# Substitutions in a nanobody directed at a SarA/SarZ/Rot-like domain

The starting design is a nanobody (VHH) modelled with its CDR1 and CDR3 loops against a largely helical surface. Its target is a SarA/SarZ/Rot-like helix-turn-helix domain-containing transcriptional regulator from Mammaliicoccus sciuri. All structures here are computed, and every gain, loss or tie is likewise an estimate rather than a measurement.

Target sequence: MNIEEVLRQNNLLYQIEKELISELEIDLEDLNIIKQVHGAESKVIELKDVFTKLKDKKGRLNIKTKTLYKRGLITKKRDIDDERKVILTIEDNQLEDVEILINYAEDIIKRYEQ

Starting nanobody: QVQLQESGGGLVQAGGSLRLSCAASGRTLSILGMGWFRQAPGTEREFVAAIKWKSGITYYADSVKGRFTISIDKAKNTVYLQMNSLKPEDTAVYYCAAALGDPTSDNYQYWGQGTQVTVSS

Modelled complex:
């Protein structure tokens, strides 16, 4: 991968993100969080495992997960048996809206891959 | 899942007024906007008005601008359409709709059953 290719991909991602924000009020990091929770077994994942995949260092993920929680797209809980563990989940009553949102985001992305 | 129920339709003379209501129930936290559409027999469904749920910014079709007002009551999860100075061409079934995205982008995922508005000359 060379400089021109990196700049082209960065511009492409920037354009996709602008449309995601404009149409869905989420950015690519929000979408990544949603996809990780949605892709997890039983729609449950530890917050620290999301940090590892996103390489988040200083709690930006906490701000992002709060925004998603307040919008009703994920649920944030503490583990009953270990209160230090924070779990992200998509509850049954959230799942339809989350899948609609994922499909909408996929359609936005497809505008740029053709 | 979101359920939408319209009410307030009926028969009214030209120049009169009606207020439509649309109650949203179920999983509503993810909704970014609400809109009203209408369809007369033999025509395509057309946009009437939309409102962004959080900011309250409103949008209107040119044919209703100045006559119709969309509003929300967040506590009741209800959107309203105040229709003034009604004309016979406003006769249609009016549908409430909810969007998980920008309500101006024509991407509405939830729809009500509709309420008939008839404006007599």
């Amino acid at each position: 991968m060379n400089i021109e290719e990196v700049l082209r991909q960065n511009n492409l991602l920037y354009q996709i993100e602008k449309e995601l924000i404009s149409e869905l009020e989420i950015d690519l990091e929000d979408l990544n969080i949603i996809k990780q929770v949605h892709g997890a077994e039983s729609k449950v994942i530890e917050l620290k495992d999301v940090f590892t995949k996103l390489k988040d260092k200083k709690g930006r993920l906490n701000i992002k997960t709060k925004t998603l929680y307040k919008r009703g797209l994920i649920t944030k809980k503490r583990d009953i048996d270990d209160e230090r563990k924070v779990i992200l989940t998509i509850e049954d009553n959230q799942l339809e809206d989350v899948e609609i949102l994922i499909n909408y985001a996929e359609d936005i992305i497809k505008r740029y891959e053709q | 899942q979101v359920q939408l129920q319209e009410s307030g339709g009926g028969l009214v003379q030209a120049g009169g007024s009606l207020r439509l209501s649309c109650a949203a129930s179920g999983r509503t936290l993810s909704i970014l906007g609400m809109g009203w559409f209408r369809q007369a027999p033999g025509t395509e469904r057309e946009f009437v008005a939309a409102i962004k749920w959080k900011s309250g910014i409103t949008y209107y079709a040119d044919s209703v601008k100045g006559r119709f007002t969309i509003s929300i009551d967040k506590a009741k999860n209800t959107v309203y359409l105040q229709m003034n100075s009604l004309k016979p061409e406003d006769t249609a079934v009016y549908y409430c709709a909810a969007a998980l995205g920008d309500p101006t982008s024509d991407n509405y995922q939830y729809w009500g059953q509709g309420t008939q508005v008839t404006v007599s000359s």

Numbering runs sequentially along each chain, without an antibody scheme. In CDR1, R27 reaches target N93, L29 rests on target R71, S30 hydrogen-bonds to target R71 and D97, and L32 lies across target L24, E25 and R71. In CDR3, L100 touches target D97 and I100, D102 pairs with the backbone of target E23, and Q109 leans on target I100. Binder S105 and N107 hydrogen-bond to target Y104, and binder Y110 to target D97.

Each mutant is made from, and compared with, the best design so far, called the working design.

## S105V and N107E

The S105V/N107E mutant ranks lower than the starting design. Both original CDR3 residues hydrogen-bond to target Y104, and the mutant cannot be placed reliably. Valine lacks a hydroxyl and glutamate brings charge to an acidic surface, so either could be responsible.

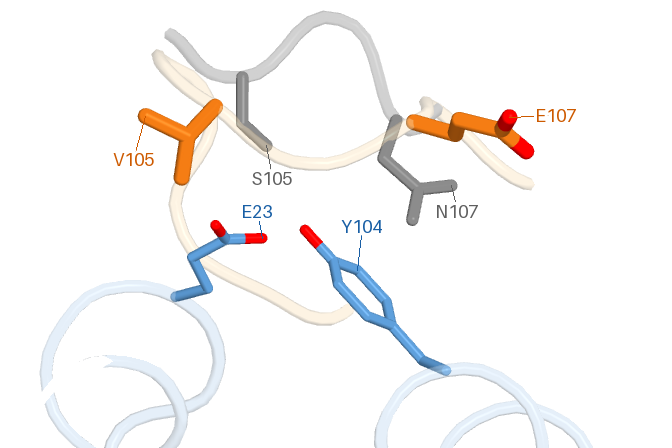
S105V and N107E laid onto the earlier pose near target E23 and Y104, with old side chains gray, new ones orange and target residues blue. Here and below, any dashes link polar atoms that lie close in one sampled model; a bond that most other predictions lack is treated as absent in the text.

## G101W

G101W gives a poorer predicted binder. This CDR3 glycine only grazes target E23, L24 and Y104, and with tryptophan no convincing complex emerges. The indole may be too bulky, or the loop may need glycine's flexibility.

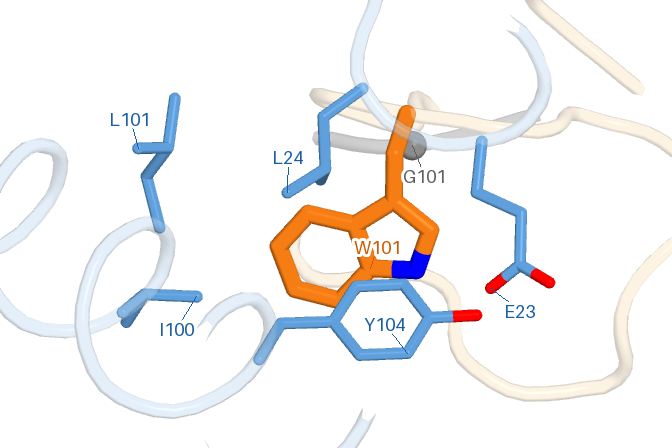
G101W with target E23, L24, I100, L101 and Y104.

## Y110H

Y110H scores below the working design. The CDR3 tyrosine hydrogen-bonds to target D97, whereas the mutant's placement is uncertain. Histidine can also donate a hydrogen bond, but may be too short to supply this one.

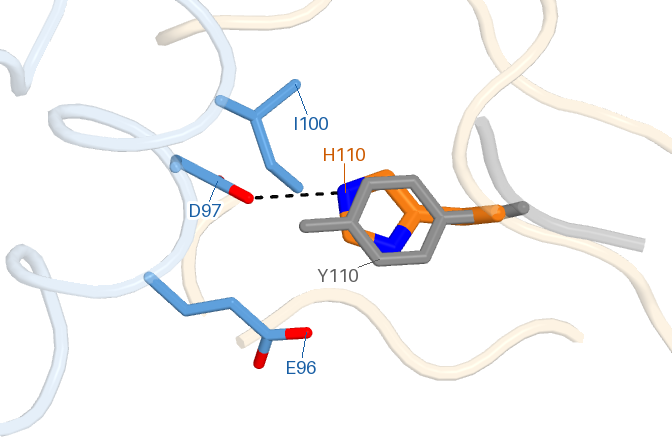
Y110H beside target E96, D97 and I100.

## N107F and Y110R

Combining N107F with Y110R is expected to weaken binding. The pair replaces the binder's hydrogen-bond partners for target Y104 and D97. Although phenylalanine could stack on tyrosine and arginine could pair with aspartate, no dependable pose results, and the two effects cannot be separated.

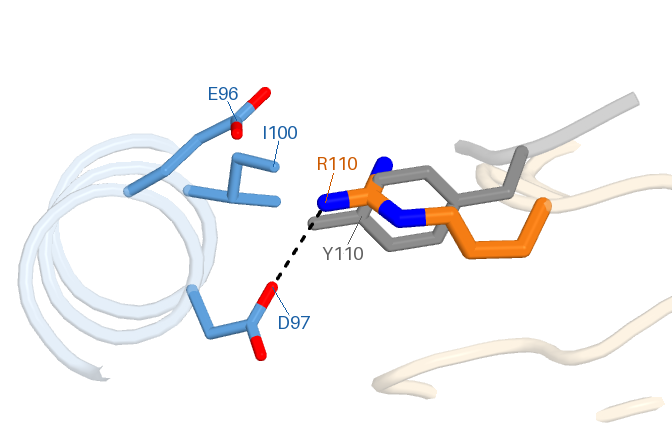
Y110R beside target E96, D97 and I100.

## Y110F

The Y110F mutant ranks lower. It keeps the ring but lacks the hydroxyl, and its binding mode is unresolved. So small a change suggests that the hydrogen bond to target D97 matters.

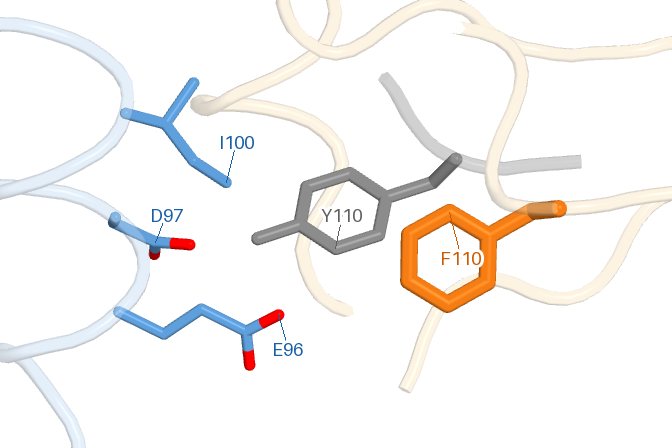
Y110F beside target E96, D97 and I100.

## S105T

S105T ranks about level with the working design and is not retained. Threonine preserves serine's hydrogen bond to target Y104, and its extra methyl group appears to be tolerated without adding anything.

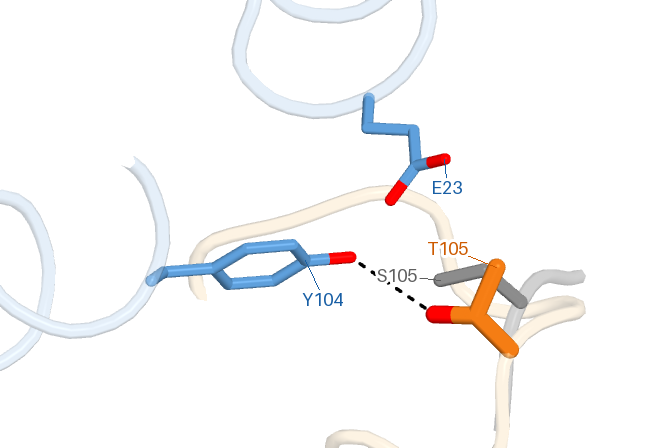
S105T near target E23 and Y104.

## L100I

L100I makes a better predicted binder and becomes the working design. The CDR3 isoleucine keeps leucine's backbone hydrogen bond to target R71 and its contacts with target D97 and I100, while also reaching target L101. Branching nearer the backbone seems to fit this hydrophobic patch of the helix more closely.

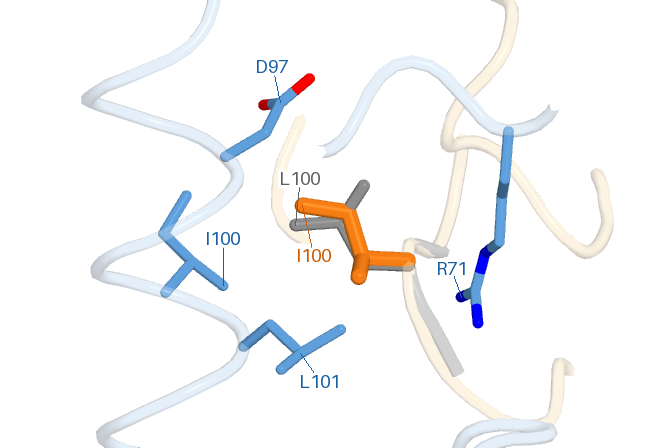
L100I among target R71, D97, I100 and L101.

## R27H and L32N

With R27H and L32N, the nanobody scores far below the L100I design. In CDR1, arginine rests on target N93 and leucine covers target L24, E25 and R71, but the mutant has no trustworthy pose. Lost reach at 27 or lost nonpolar surface at 32 could each contribute.

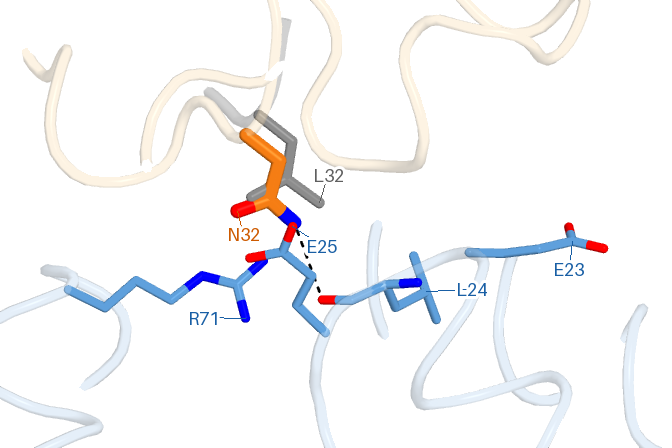
L32N with target E23, L24, E25 and R71.

## K54N

K54N is expected to be a much weaker binder. The CDR2 lysine merely brushes target E25, yet the asparagine mutant cannot be positioned with confidence. That marginal contact does not explain so large a drop.

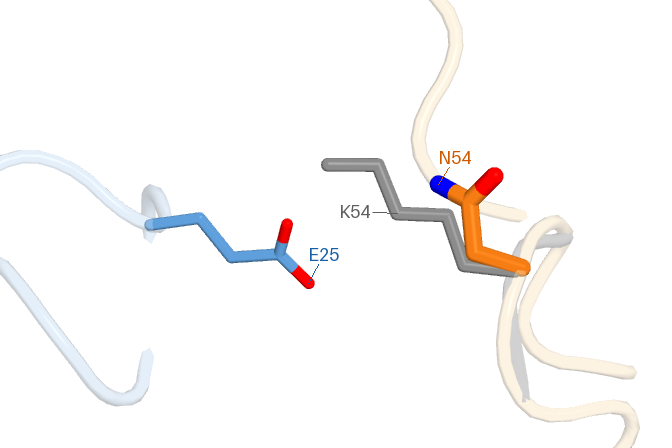
K54N laid onto the earlier pose near target E25.

## Y110D

Y110D ranks far lower. Tyrosine both touches and hydrogen-bonds to target D97, and no credible arrangement is found with aspartate. Besides removing the ring and donor, the substitution probably sets a negative charge against target E96 and D97.

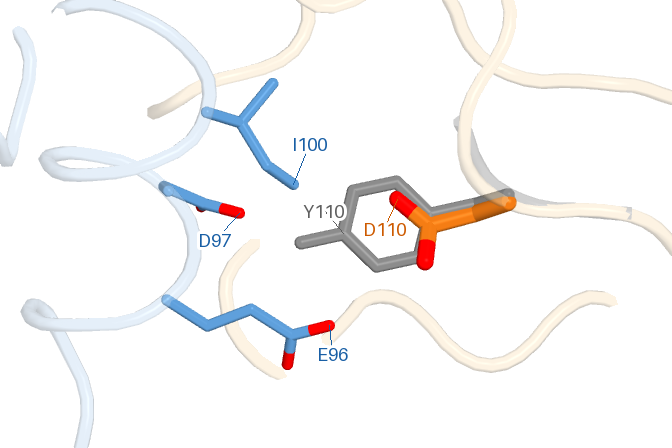
Y110D laid onto the earlier pose beside target E96, D97 and I100.

## S30K

S30K yields a much poorer predicted binder. The CDR1 serine sits against target D97, hydrogen-bonds to it and pairs backbones with target R71. With lysine the pose is undetermined, perhaps because the long side chain cannot fit here despite its complementary charge.

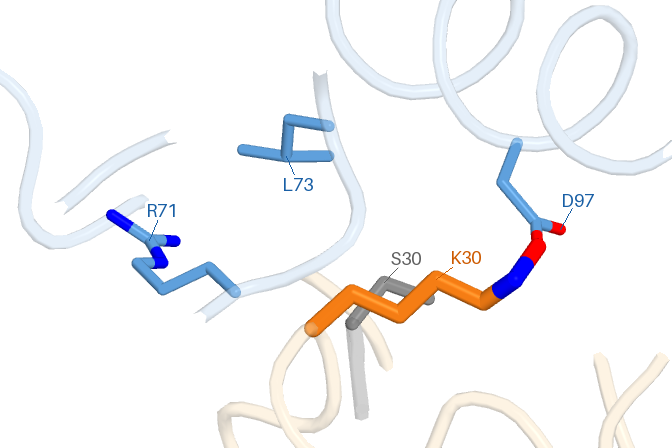
S30K among target R71, L73 and D97.

## I100L and Y110I

The I100L/Y110I mutant scores far below the working design, with no well-defined complex. It reverses the substitution that reached target L101 and removes the hydroxyl that bonds to target D97. Since the starting design holds its pose with leucine at 100, Y110I is the likelier cause of the uncertain placement.

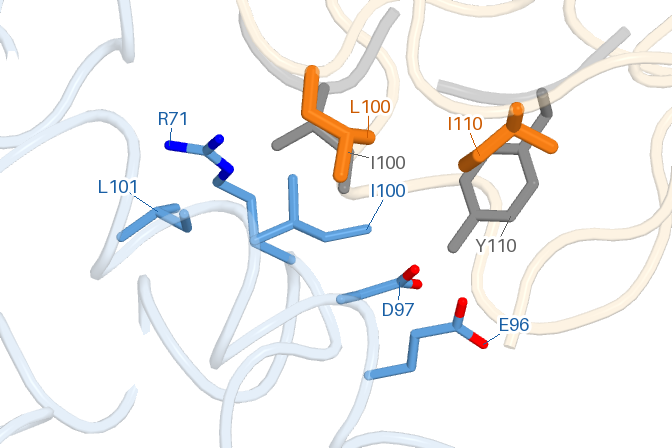
I100L and Y110I with target R71, E96, D97, I100 and L101.

## R27N and S30D

R27N together with S30D ranks much lower. The original residues contact target N93, R71 and D97, and the mutant finds no convincing position. Aspartate at 30 may repel target D97, though the simultaneous loss of arginine prevents assigning the effect.

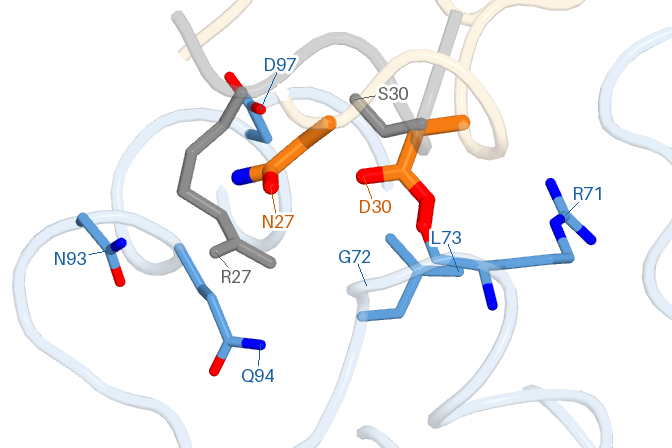
R27N and S30D with target R71, G72, L73, N93, Q94 and D97.

## K54L

K54L is a far poorer predicted binder. Leucine replaces a lysine that scarcely reaches target E25, and the pose becomes unreliable. As with K54N, the contacts leave the size of the loss unexplained.

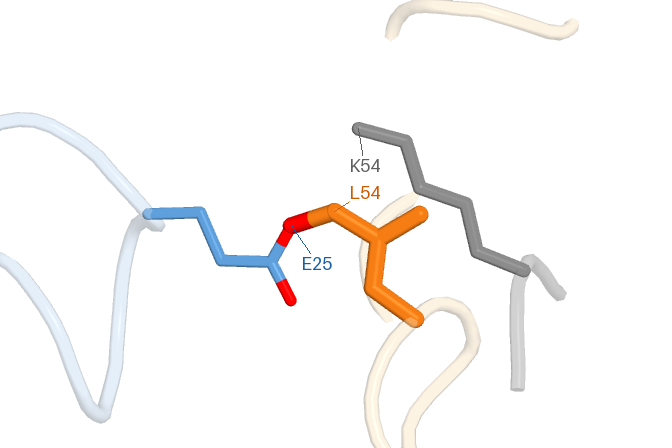
K54L near target E25.

## D102N

D102N ranks higher and joins L100I in the working design. The CDR3 asparagine keeps aspartate's contact and backbone pairing with target E23 and adds a hydrogen bond to the backbone of target S22. Binder S105 also gains a hydrogen bond to target E23. The amide plausibly helps by supplying a donor and removing a negative charge beside the glutamate.

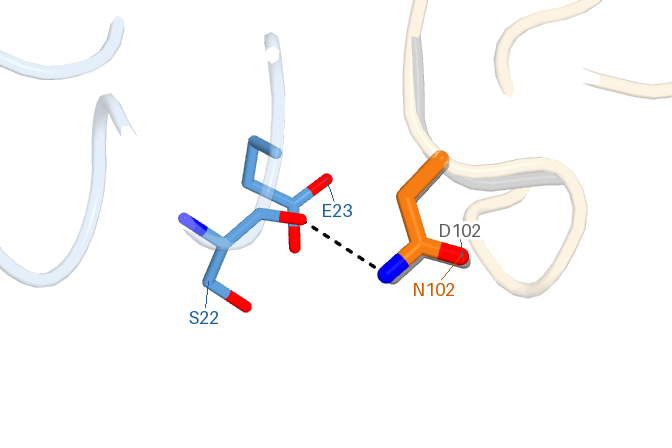
D102N beside target S22 and E23.

## K54D

K54D scores about the same as the working design and is set aside. Neither residue at 54 contacts the target steadily. Binder K52 gains a salt bridge to target E25, while R27, L29 and S105 lose contacts with target Q94, G72 and E23, respectively. The tie argues against a simple need for positive charge at 54, although the background now includes D102N.

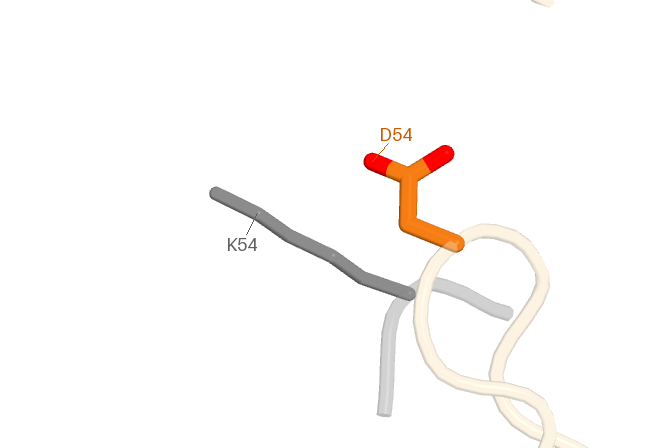
K54D, with no target residue close enough to be drawn.

## S30N

S30N is expected to be a weaker binder. Asparagine touches target L73 but gives up serine's hydrogen bonds to target R71 and D97. Binder R27 and L29 lose contact with target Q94 and G72, and binder I100 loses its backbone bond to target R71. In this setting, the larger side chain appears to unseat CDR1.

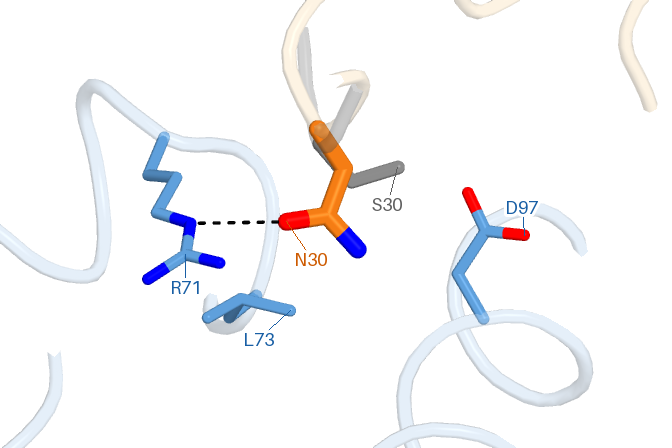
S30N among target R71, L73 and D97.

## S30N and I31V

S30N paired with I31V ranks far higher and becomes the working design. Here N30 lies against target G72 and D97, hydrogen-bonding to D97 through both side chain and backbone. Binder R27 gains salt bridges to target E96 and D97, and Y110 gains contact with target E96. The links to target R71, Q94 and G72 lost with S30N alone are again missing.

Neither isoleucine nor valine at 31 touches the target steadily, yet I31V is all that separates this mutant from the previous one. The smaller residue may let CDR1 settle with N30 and R27 facing the acidic helix. Its effect without S30N is untested.

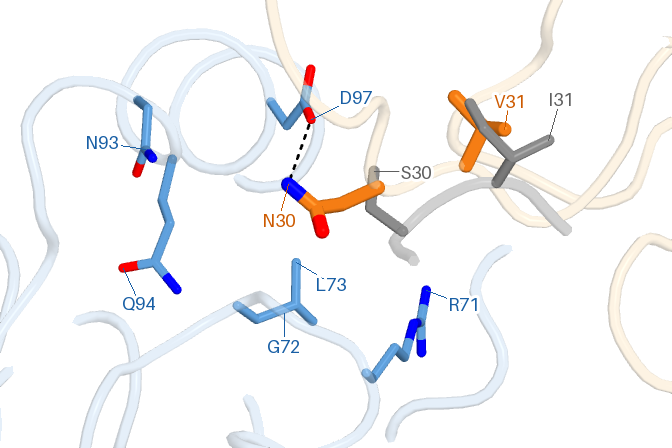
S30N and I31V with target R71, G72, L73, N93, Q94 and D97.

## The resulting design

The best design overall carries S30N, I31V, L100I and D102N. It ranks far above the starting design, and its interface is predicted with confidence.

Final nanobody: QVQLQESGGGLVQAGGSLRLSCAASGRTLNVLGMGWFRQAPGTEREFVAAIKWKSGITYYADSVKGRFTISIDKAKNTVYLQMNSLKPEDTAVYYCAAAIGNPTSDNYQYWGQGTQVTVSS

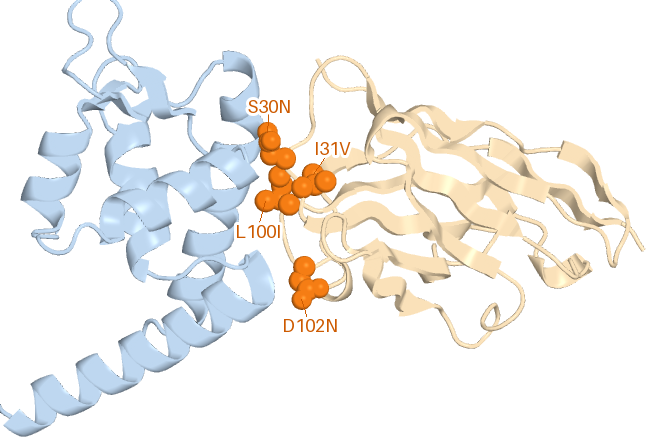
The final complex, with the target pale blue, the binder pale orange and the side chains that differ from the start as orange spheres.

## What the target asks of a binder

The predictions favor hydrogen-bond donors and positive charge around target E96 and D97, supplied by binder R27, N30 and Y110. Asparagine at 30 is favored only alongside valine at 31, and tyrosine outperforms every replacement tried at 110. Further along that helix, target I100 and L101 suit isoleucine at binder position 100, while binder Q109 and N107 rest on target I100 and Y104.

Around target S22 and E23, the predictions prefer a neutral amide at binder position 102, accompanied by a small hydroxyl residue at 105. Binder L32 provides nonpolar cover for target L24, E25 and R71.

The substitutions to avoid include tryptophan at 101, lysine at 30 and, for unclear reasons, asparagine or leucine at 54. Acidic side chains facing target D97 also appear unfavorable.